User: The target is a DUF4430 domain-containing protein from Eubacterium: MNKTNLRKLSICIITILMTFSLWGCGNSKSVKSEKATQKCTLYVTCINAINSNKLQDNIRKAQPKDGVIYETKEVKFTEGESCFDILERELKNEGILIESSITPATKSVYIEGINNLYEFDCGKQSGWMYTVNGDVPNVSCSEYKIKENDEIKFQYTCNLGEDIEKK

The starting binder is a nanobody, numbered sequentially along its chain: EVQLAESGGGLVEPGGSLRLSCAASGRDISLYRLGWGRQAPGKQRELVATISVVGRTYYVDSVKGRFTISRDNAKNTVYLQMNSLKPEDTAVYYCNAAAFSGYFGNEQSWGQGTQVTVSS

Predicted starting complex, target first:
């Protein structure tokens, strides 16, 4: 392999590392190295909206046909991160927009929309919910501190959670 | 647990107006999706108006343009302004509070109801 091919391979490696923001900045290790890295899974779906006759066609066409906005995969996190922290980071890395507000009373996040799919887009009982290990937590997604091996799912509901996958 | 108490119902002629109020206690309603449902004789209760934590509203077609839901989080109160009332609006009206998106689990509470009767 000549010097030109080796340099092209090095450029590809650097480019790949830049697409994985956790590795694209080598010096970022010093900022993040003080906390143990743990793992969870994240999944984001709007399949219930896709299958609903209440969703306007222009909104449906802008969504993935299978409803999978973020396919189930392992996500690294550090102790103290919330469900909202990983949602915001991972979806931003995919170029997927989240719209949210901070509630004044609790300083907790309220999710208004993901991927341009908003509360009430699928009727009066519709909006975004989340589950952890199949349970609907009693706290905002910004208040749930992730534990190792948690299975985190954000699911759009059309009927106040009756149509989401849960235990 | 949130406690809900409705008031403002009554007898009104067609075309008239009423304003329903719902006072909440026990919990801060700023964390709840709020709504008004109604139940006509022999019918199931249906939500007709809802307002989210951030003030977005939704109405069923039969009341859209005539009913307005609003919330006053500082007073822990939700309102329903009902204009251009029709005999079909005759029902017991119930205040609703639903914990949604991880507040208080899937808690949903209803008030005791207030009668609205639209007749000449």
């Amino acid at each position: 392999m000549n010097k030109t091919n080796l340099r092209k391979l090095s450029i590809c490696i650097i480019t790949i590392l830049m697409t994985f923001s956790l590795w694209g900045c080598g010096n970022s290790k010093s900022v993040k190295s003080e906390k143990a890295t743990q793992k969870c899974t994240l999944y984001v779906t709007c399949i219930n909206a896709i299958n609903s006759n209440k969703l306007q066609d222009n909104i449906r066409k802008a969504q993935p046909k299978d409803g999978v906005i973020y396919e189930t995969k392992e996500v690294k996190f550090t102790e103290g991160e919330s469900c909202f922290d990983i949602l915001e980071r991972e979806l931003k890395n995919e170029g997927i927009l989240i719209e949210s507000s901070i509630t004044p009373a609790t300083k907790s996040v309220y999710i208004e929309g993901i991927n341009n799919l908003y509360e009430f887009d699928c009727g009066k009982q519709s909006g975004w919910m989340y589950t952890v290990n199949g349970d609907v937590p009693n706290v905002s997604c910004s208040e749930y501190k992730i534990k190792e091996n948690d299975e985190i799912k954000f699911q759009y509901t059309c009927n106040l959670g009756e149509d989401i996958e849960k235990k | 647990e949130v406690q809900l108490a409705e008031s403002g119902g009554g007898l009104v002629e067609p075309g008239g107006s009423l304003r329903l109020s719902c006072a909440a206690s026990g919990r801060d309603i700023s964390l709840y999706r709020l709504g008004w449902g109604r139940q006509a004789p022999g019918k199931q209760r249906e939500l007709v108006a809802t307002i989210s934590v951030v003030g977005r509203t939704y109405y069923v077609d039969s009341v859209k343009g005539r009913f307005t839901i609003s919330r006053d989080n500082a007073k822990n109160t939700v309102y329903l302004q009902m204009n251009s009332l029709k005999p079909e609006d005759t029902a017991v009206y119930y205040c609703n509070a639903a914990a949604f998106s991880g507040y208080f689990g899937n808690e949903q509470s209803w008030g005791q109801g207030t009668q609205v009767t639209v007749s000449s």

How does it sit?

Expert: All structures and binding changes here are computed predictions, not laboratory measurements. The binder's CDR2 covers target Y110, E112, E119 and F120, while R33 in CDR1 pairs with target E119. CDR3 reaches target W128, V139, S140 and L160.

User: Binder Q108, in CDR3, grazes target L160. What happens to binding with Q108→E?

Expert: It is predicted to improve, making this variant the incumbent, the best design so far. Glutamate also just brushes L160, so the contacts don't explain the gain.

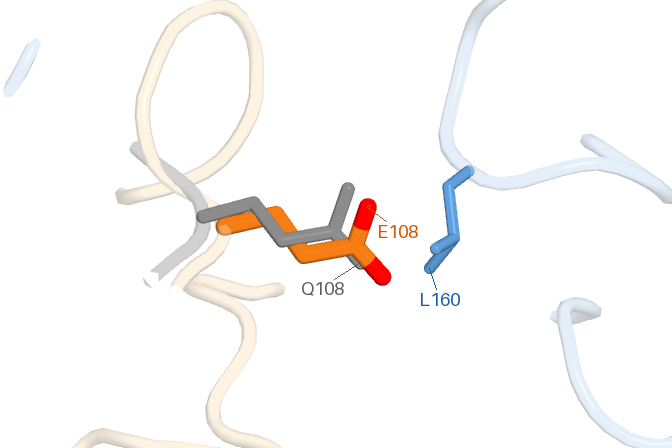
Q108→E beside target L160, with the old side chain gray, the new one orange and the target blue. Here and below, any dashes link polar atoms that lie close in one sampled model; the discussion ignores those that don't recur across predictions.

User: Binder R56, in CDR2, forms salt bridges with target E112 and E119 and lies against F120. Which binds more tightly, R56→Y or the incumbent?

Expert: The incumbent, by a wide predicted margin. The variant finds no reliable placement, probably because neutral tyrosine cannot supply the positive charge that suits this acidic patch.

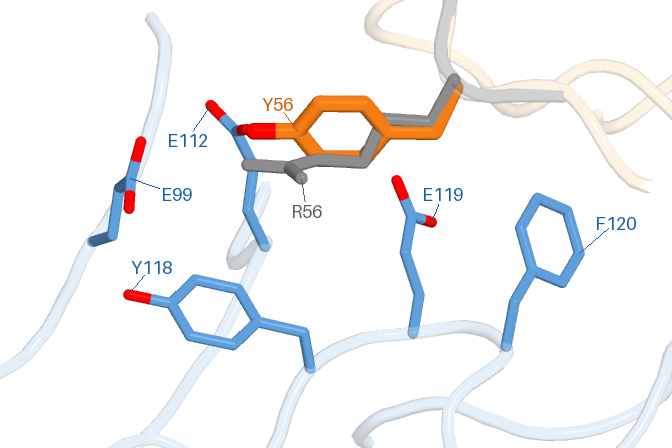
R56→Y, overlaid on the earlier pose, near target E112, E119 and F120.

User: Binder G102, in CDR3, skims target Y130 and P137 through V139. How does G102→T compare in affinity?

Expert: It outperforms the incumbent in the prediction and is kept. Threonine nestles among target I111, W128, M129, Y130, C141 and F154, with backbone hydrogen bonds to W128 and C141. It seems to fill a largely hydrophobic pocket that glycine leaves empty.

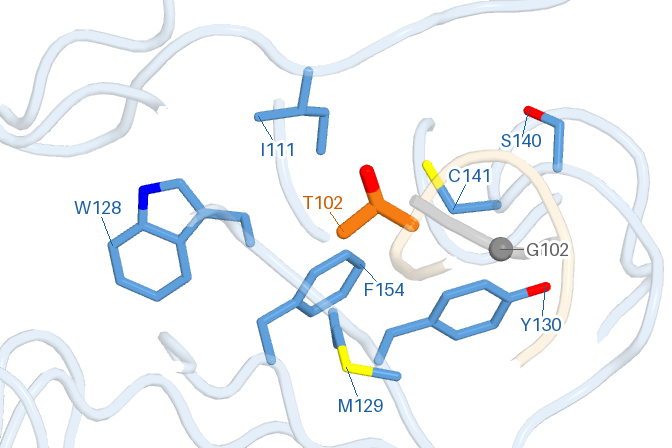
G102→T among target I111, W128, M129, C141 and F154.

User: Binder Y103, next along the loop, now hydrogen-bonds to target T103 and T106, rests on Y110 and pairs backbones with S140. Does Y103→L bind better?

Expert: Yes, as modelled, and it carries forward. Leucine keeps the backbone bond and contacts target T103, S108 and Y110, while binder T102 gains a hydrogen bond to the target's I111 backbone. A compact hydrophobe may seat the loop better, outweighing the lost tyrosine bonds.

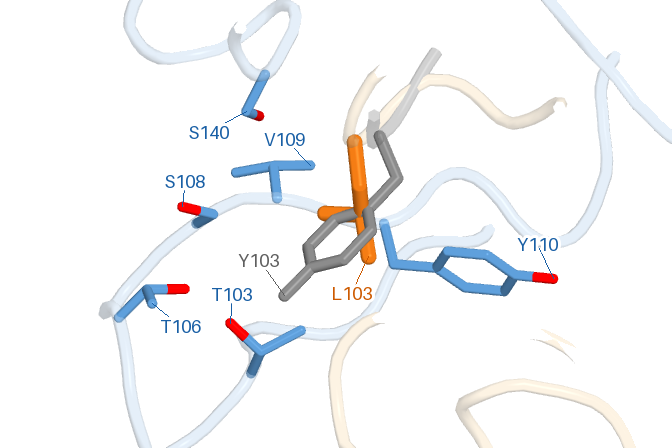
Y103→L beside target T103, S108, Y110 and S140.

User: In CDR3, binder S101 touches target Y110, and binder F104 covers target N138 and V139. What happens with S101→A plus F104→L?

Expert: Predicted binding gets much weaker. Alanine still meets Y110, but leucine only grazes target P137 and N138, and binder T102 loses its backbone bond to target W128. The loop may be less well seated, though neither edit can be blamed alone.

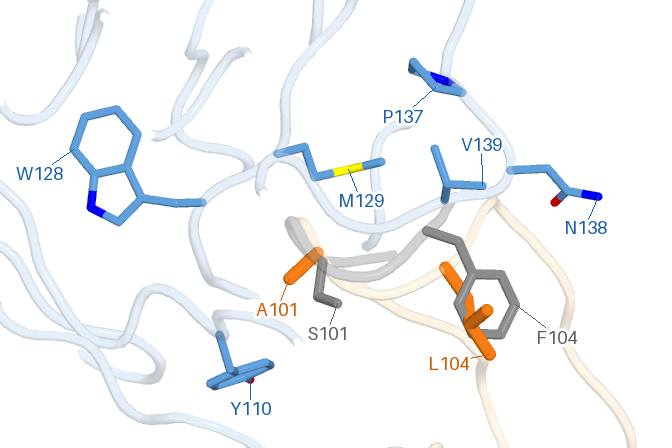
S101→A and F104→L near target Y110, N138 and V139.

User: Binder V54, in CDR2, lies against target Y110 and E112. Which binds more tightly, V54→D or the incumbent?

Expert: The incumbent is expected to, by far, and the variant has no dependable pose. Aspartate likely gives up nonpolar contact while bringing a negative charge next to E112.

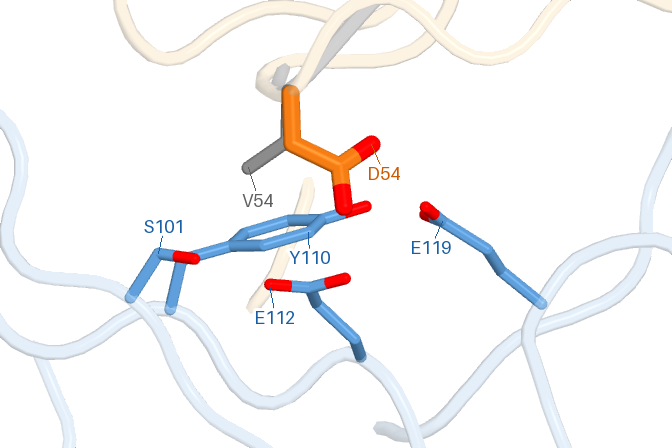
V54→D, overlaid on the earlier pose, near target Y110, E112 and E119.

User: Binder S30, in CDR1, brushes target A105, and binder T102 occupies the pocket by target W128. How does S30→V with T102→M compare?

Expert: Its computed affinity falls far short. Valine rests on A105, but methionine retains only M129 of the pocket contacts, and its backbone bonds to target S140 instead. Binder L103 loses its contacts with target T103 and S108. Poor pocket fit is plausible, though the edits are not separated.

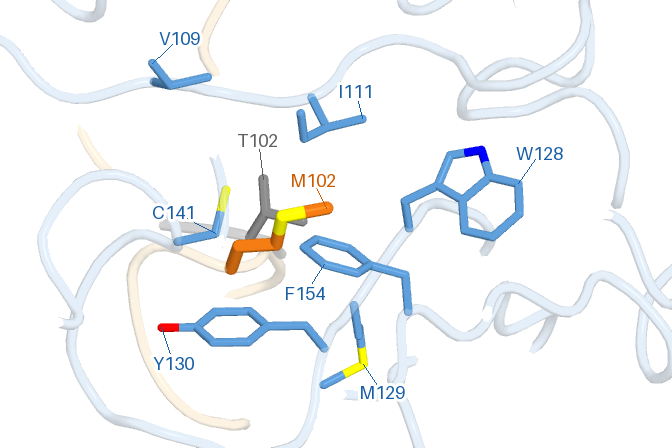
T102→M near target I111, W128, M129 and C141.

User: Binder L103 contacts target T103, S108 and Y110 and pairs backbones with S140. Does L103→P outperform the incumbent?

Expert: No, it is predicted to bind far more weakly. Proline only skims target N138 through S140 and E143, and binder T102 loses its bonds to target I111 and W128. Proline's rigid ring and missing backbone NH probably disrupt the pairing.

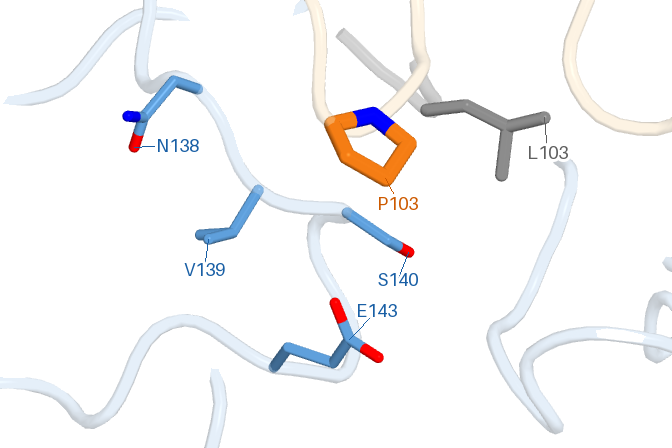
L103→P near target N138, V139, S140 and E143, with the old binder overlaid on the new pose.

User: Binder D28, in CDR1, grazes target A105, and binder F104 sits on target N138 and V139. What happens with D28→T plus F104→G?

Expert: Modelled binding improves, and both edits join the incumbent. T28 makes no lasting target contact, while G104 lightly touches target Y130 and P137 through S140. Glycine may let the loop bend more comfortably, but the credit cannot be divided.

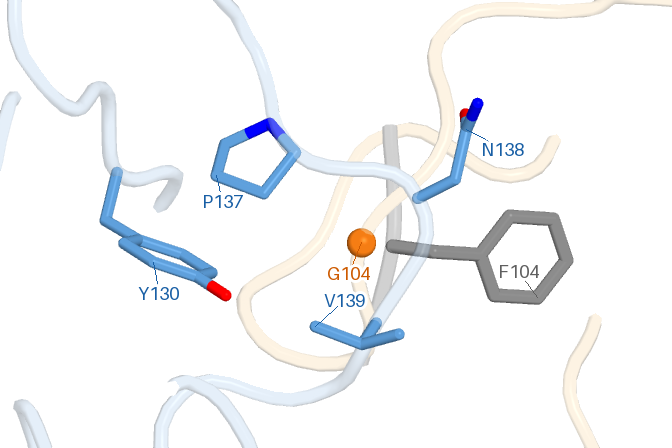
F104→G beside target Y130, P137, N138 and V139.

User: Binder L103 still meets target T103, S108 and Y110. Which binds more tightly, L103→A or the incumbent?

Expert: The prediction favors the incumbent. Alanine preserves the backbone bond to target S140 but loses the side-chain packing, suggesting that leucine's bulk contributes too.

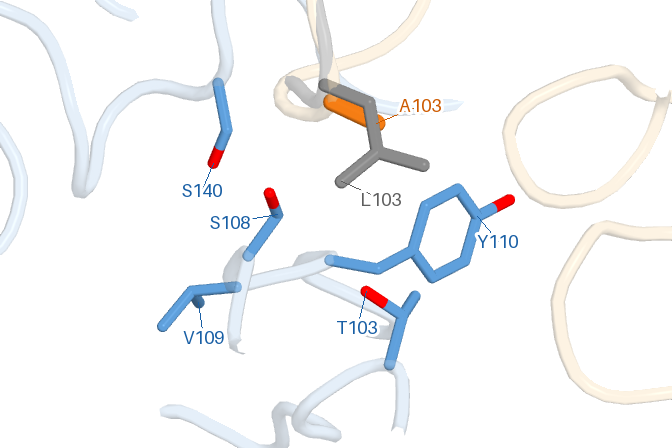
L103→A near target T103, S108, Y110 and S140.

User: Binder S30 makes glancing contact with target A105. How does S30→T compare?

Expert: Its predicted affinity closely matches that of the incumbent, which stays. Threonine has no persistent target contact, so this similar side chain probably matters little at the rim.

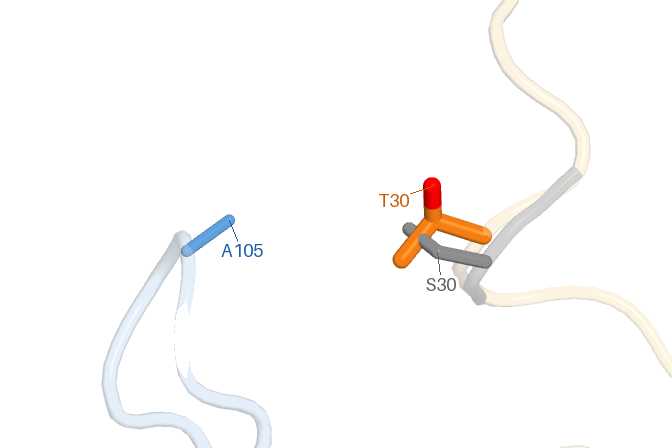
S30→T near target A105.

User: Binder T102 sits among target I111, W128, M129, C141 and F154. Does T102→Y outperform the incumbent?

Expert: No, its expected binding is much weaker. Tyrosine lies instead against target T103, V109, Y110 and S140. Despite new hydrogen bonds, those to target I111, W128 and C141 are gone. The ring appears too large for the pocket.

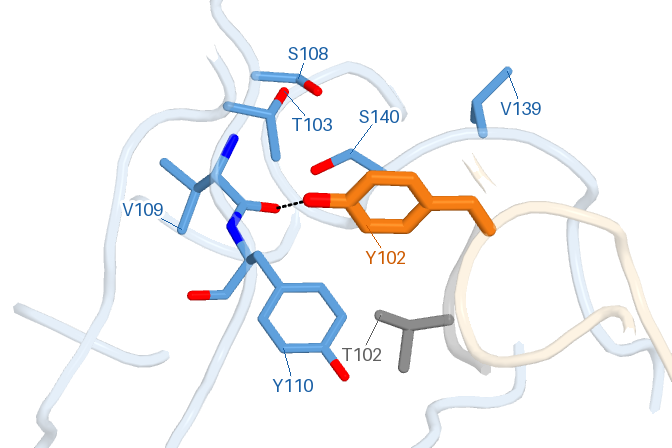
T102→Y near target T103, V109, Y110 and S140, with the old binder overlaid on the new pose.

User: Binder T102 also hydrogen-bonds to the backbone of target I111, W128 and C141. What happens with T102→R?

Expert: Predicted binding drops sharply, with no trustworthy placement. A long, charged side chain presumably suits neither the pocket's size nor its hydrophobic lining.

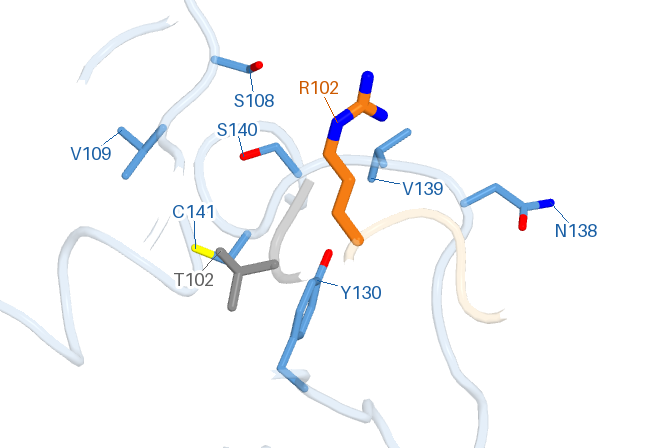
T102→R near target Y130, V139, S140 and C141.

User: Binder F100, in CDR3, leans on target M129 and L160. Which binds more tightly, F100→E or the incumbent?

Expert: The incumbent, by a large computed margin. Glutamate touches the same residues, but likely pays a penalty for shedding water against a nonpolar surface.

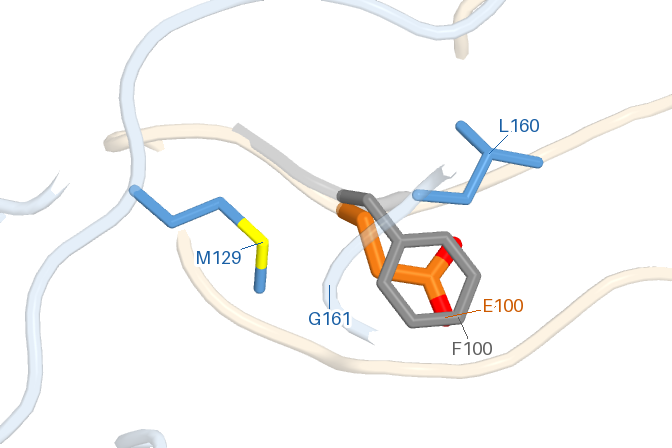
F100→E beside target M129, L160 and G161.

User: Binder G104 skirts target Y130 and P137 through S140. How does G104→A compare?

Expert: It falls far short in predicted affinity. Alanine touches target V139, while binder R33 loses target L160 and binder T50 loses target K124. The current loop may need a bend that favors glycine. Size alone is an incomplete explanation, since earlier incumbents accommodate phenylalanine here.

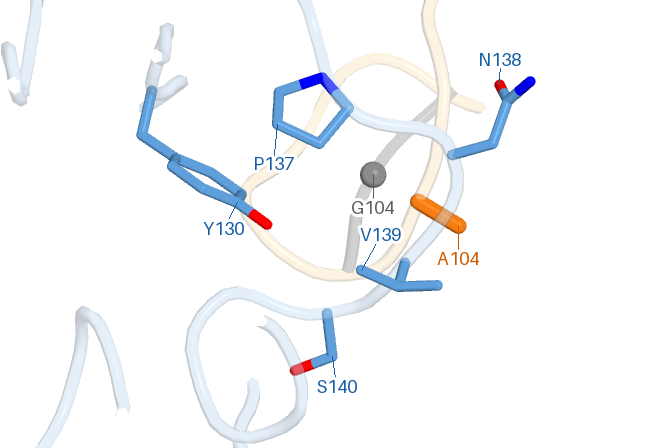
G104→A beside target Y130, P137, V139 and S140.

User: Which design is best overall, and what does this target want?

Expert: The best carries D28→T, G102→T, Y103→L, F104→G and Q108→E: EVQLAESGGGLVEPGGSLRLSCAASGRTISLYRLGWGRQAPGKQRELVATISVVGRTYYVDSVKGRFTISRDNAKNTVYLQMNSLKPEDTAVYYCNAAAFSTLGGNEESWGQGTQVTVSS

It is predicted to bind far better than the start, with a confidently modelled interface.

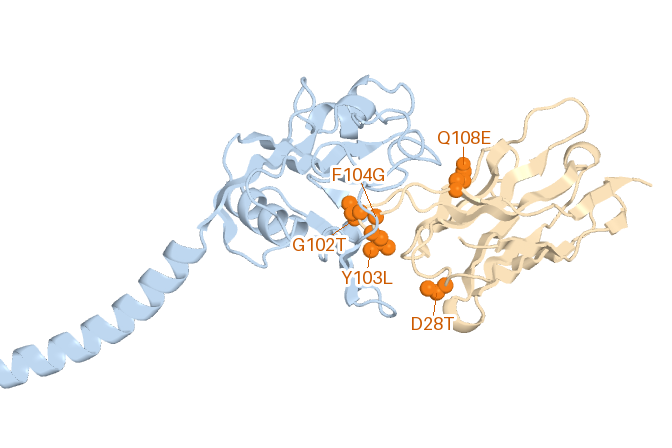
The final complex, with the target pale blue, the binder pale orange and changed side chains as orange spheres.

The predictions favor a closely fitted CDR3. Binder position 102 suits small threonine, packed in the pocket by target W128 and hydrogen-bonded to the target's backbone. Position 103 prefers leucine against target Y110, with its backbone paired to target S140. Position 100 favors phenylalanine on target M129 and L160, and 104 favors glycine over alanine.

In CDR2, the predictions favor nonpolar V54 and positive R56 beside the target's acidic patch, although R56 ends up packing against target E119 and F120 without its salt bridges. Binder R33, T50, S52 and Y58 also surround target F120, but are untested.

Avoid large side chains at binder position 102, proline or alanine at 103, tyrosine at 56, and negative charge at 54 or 100.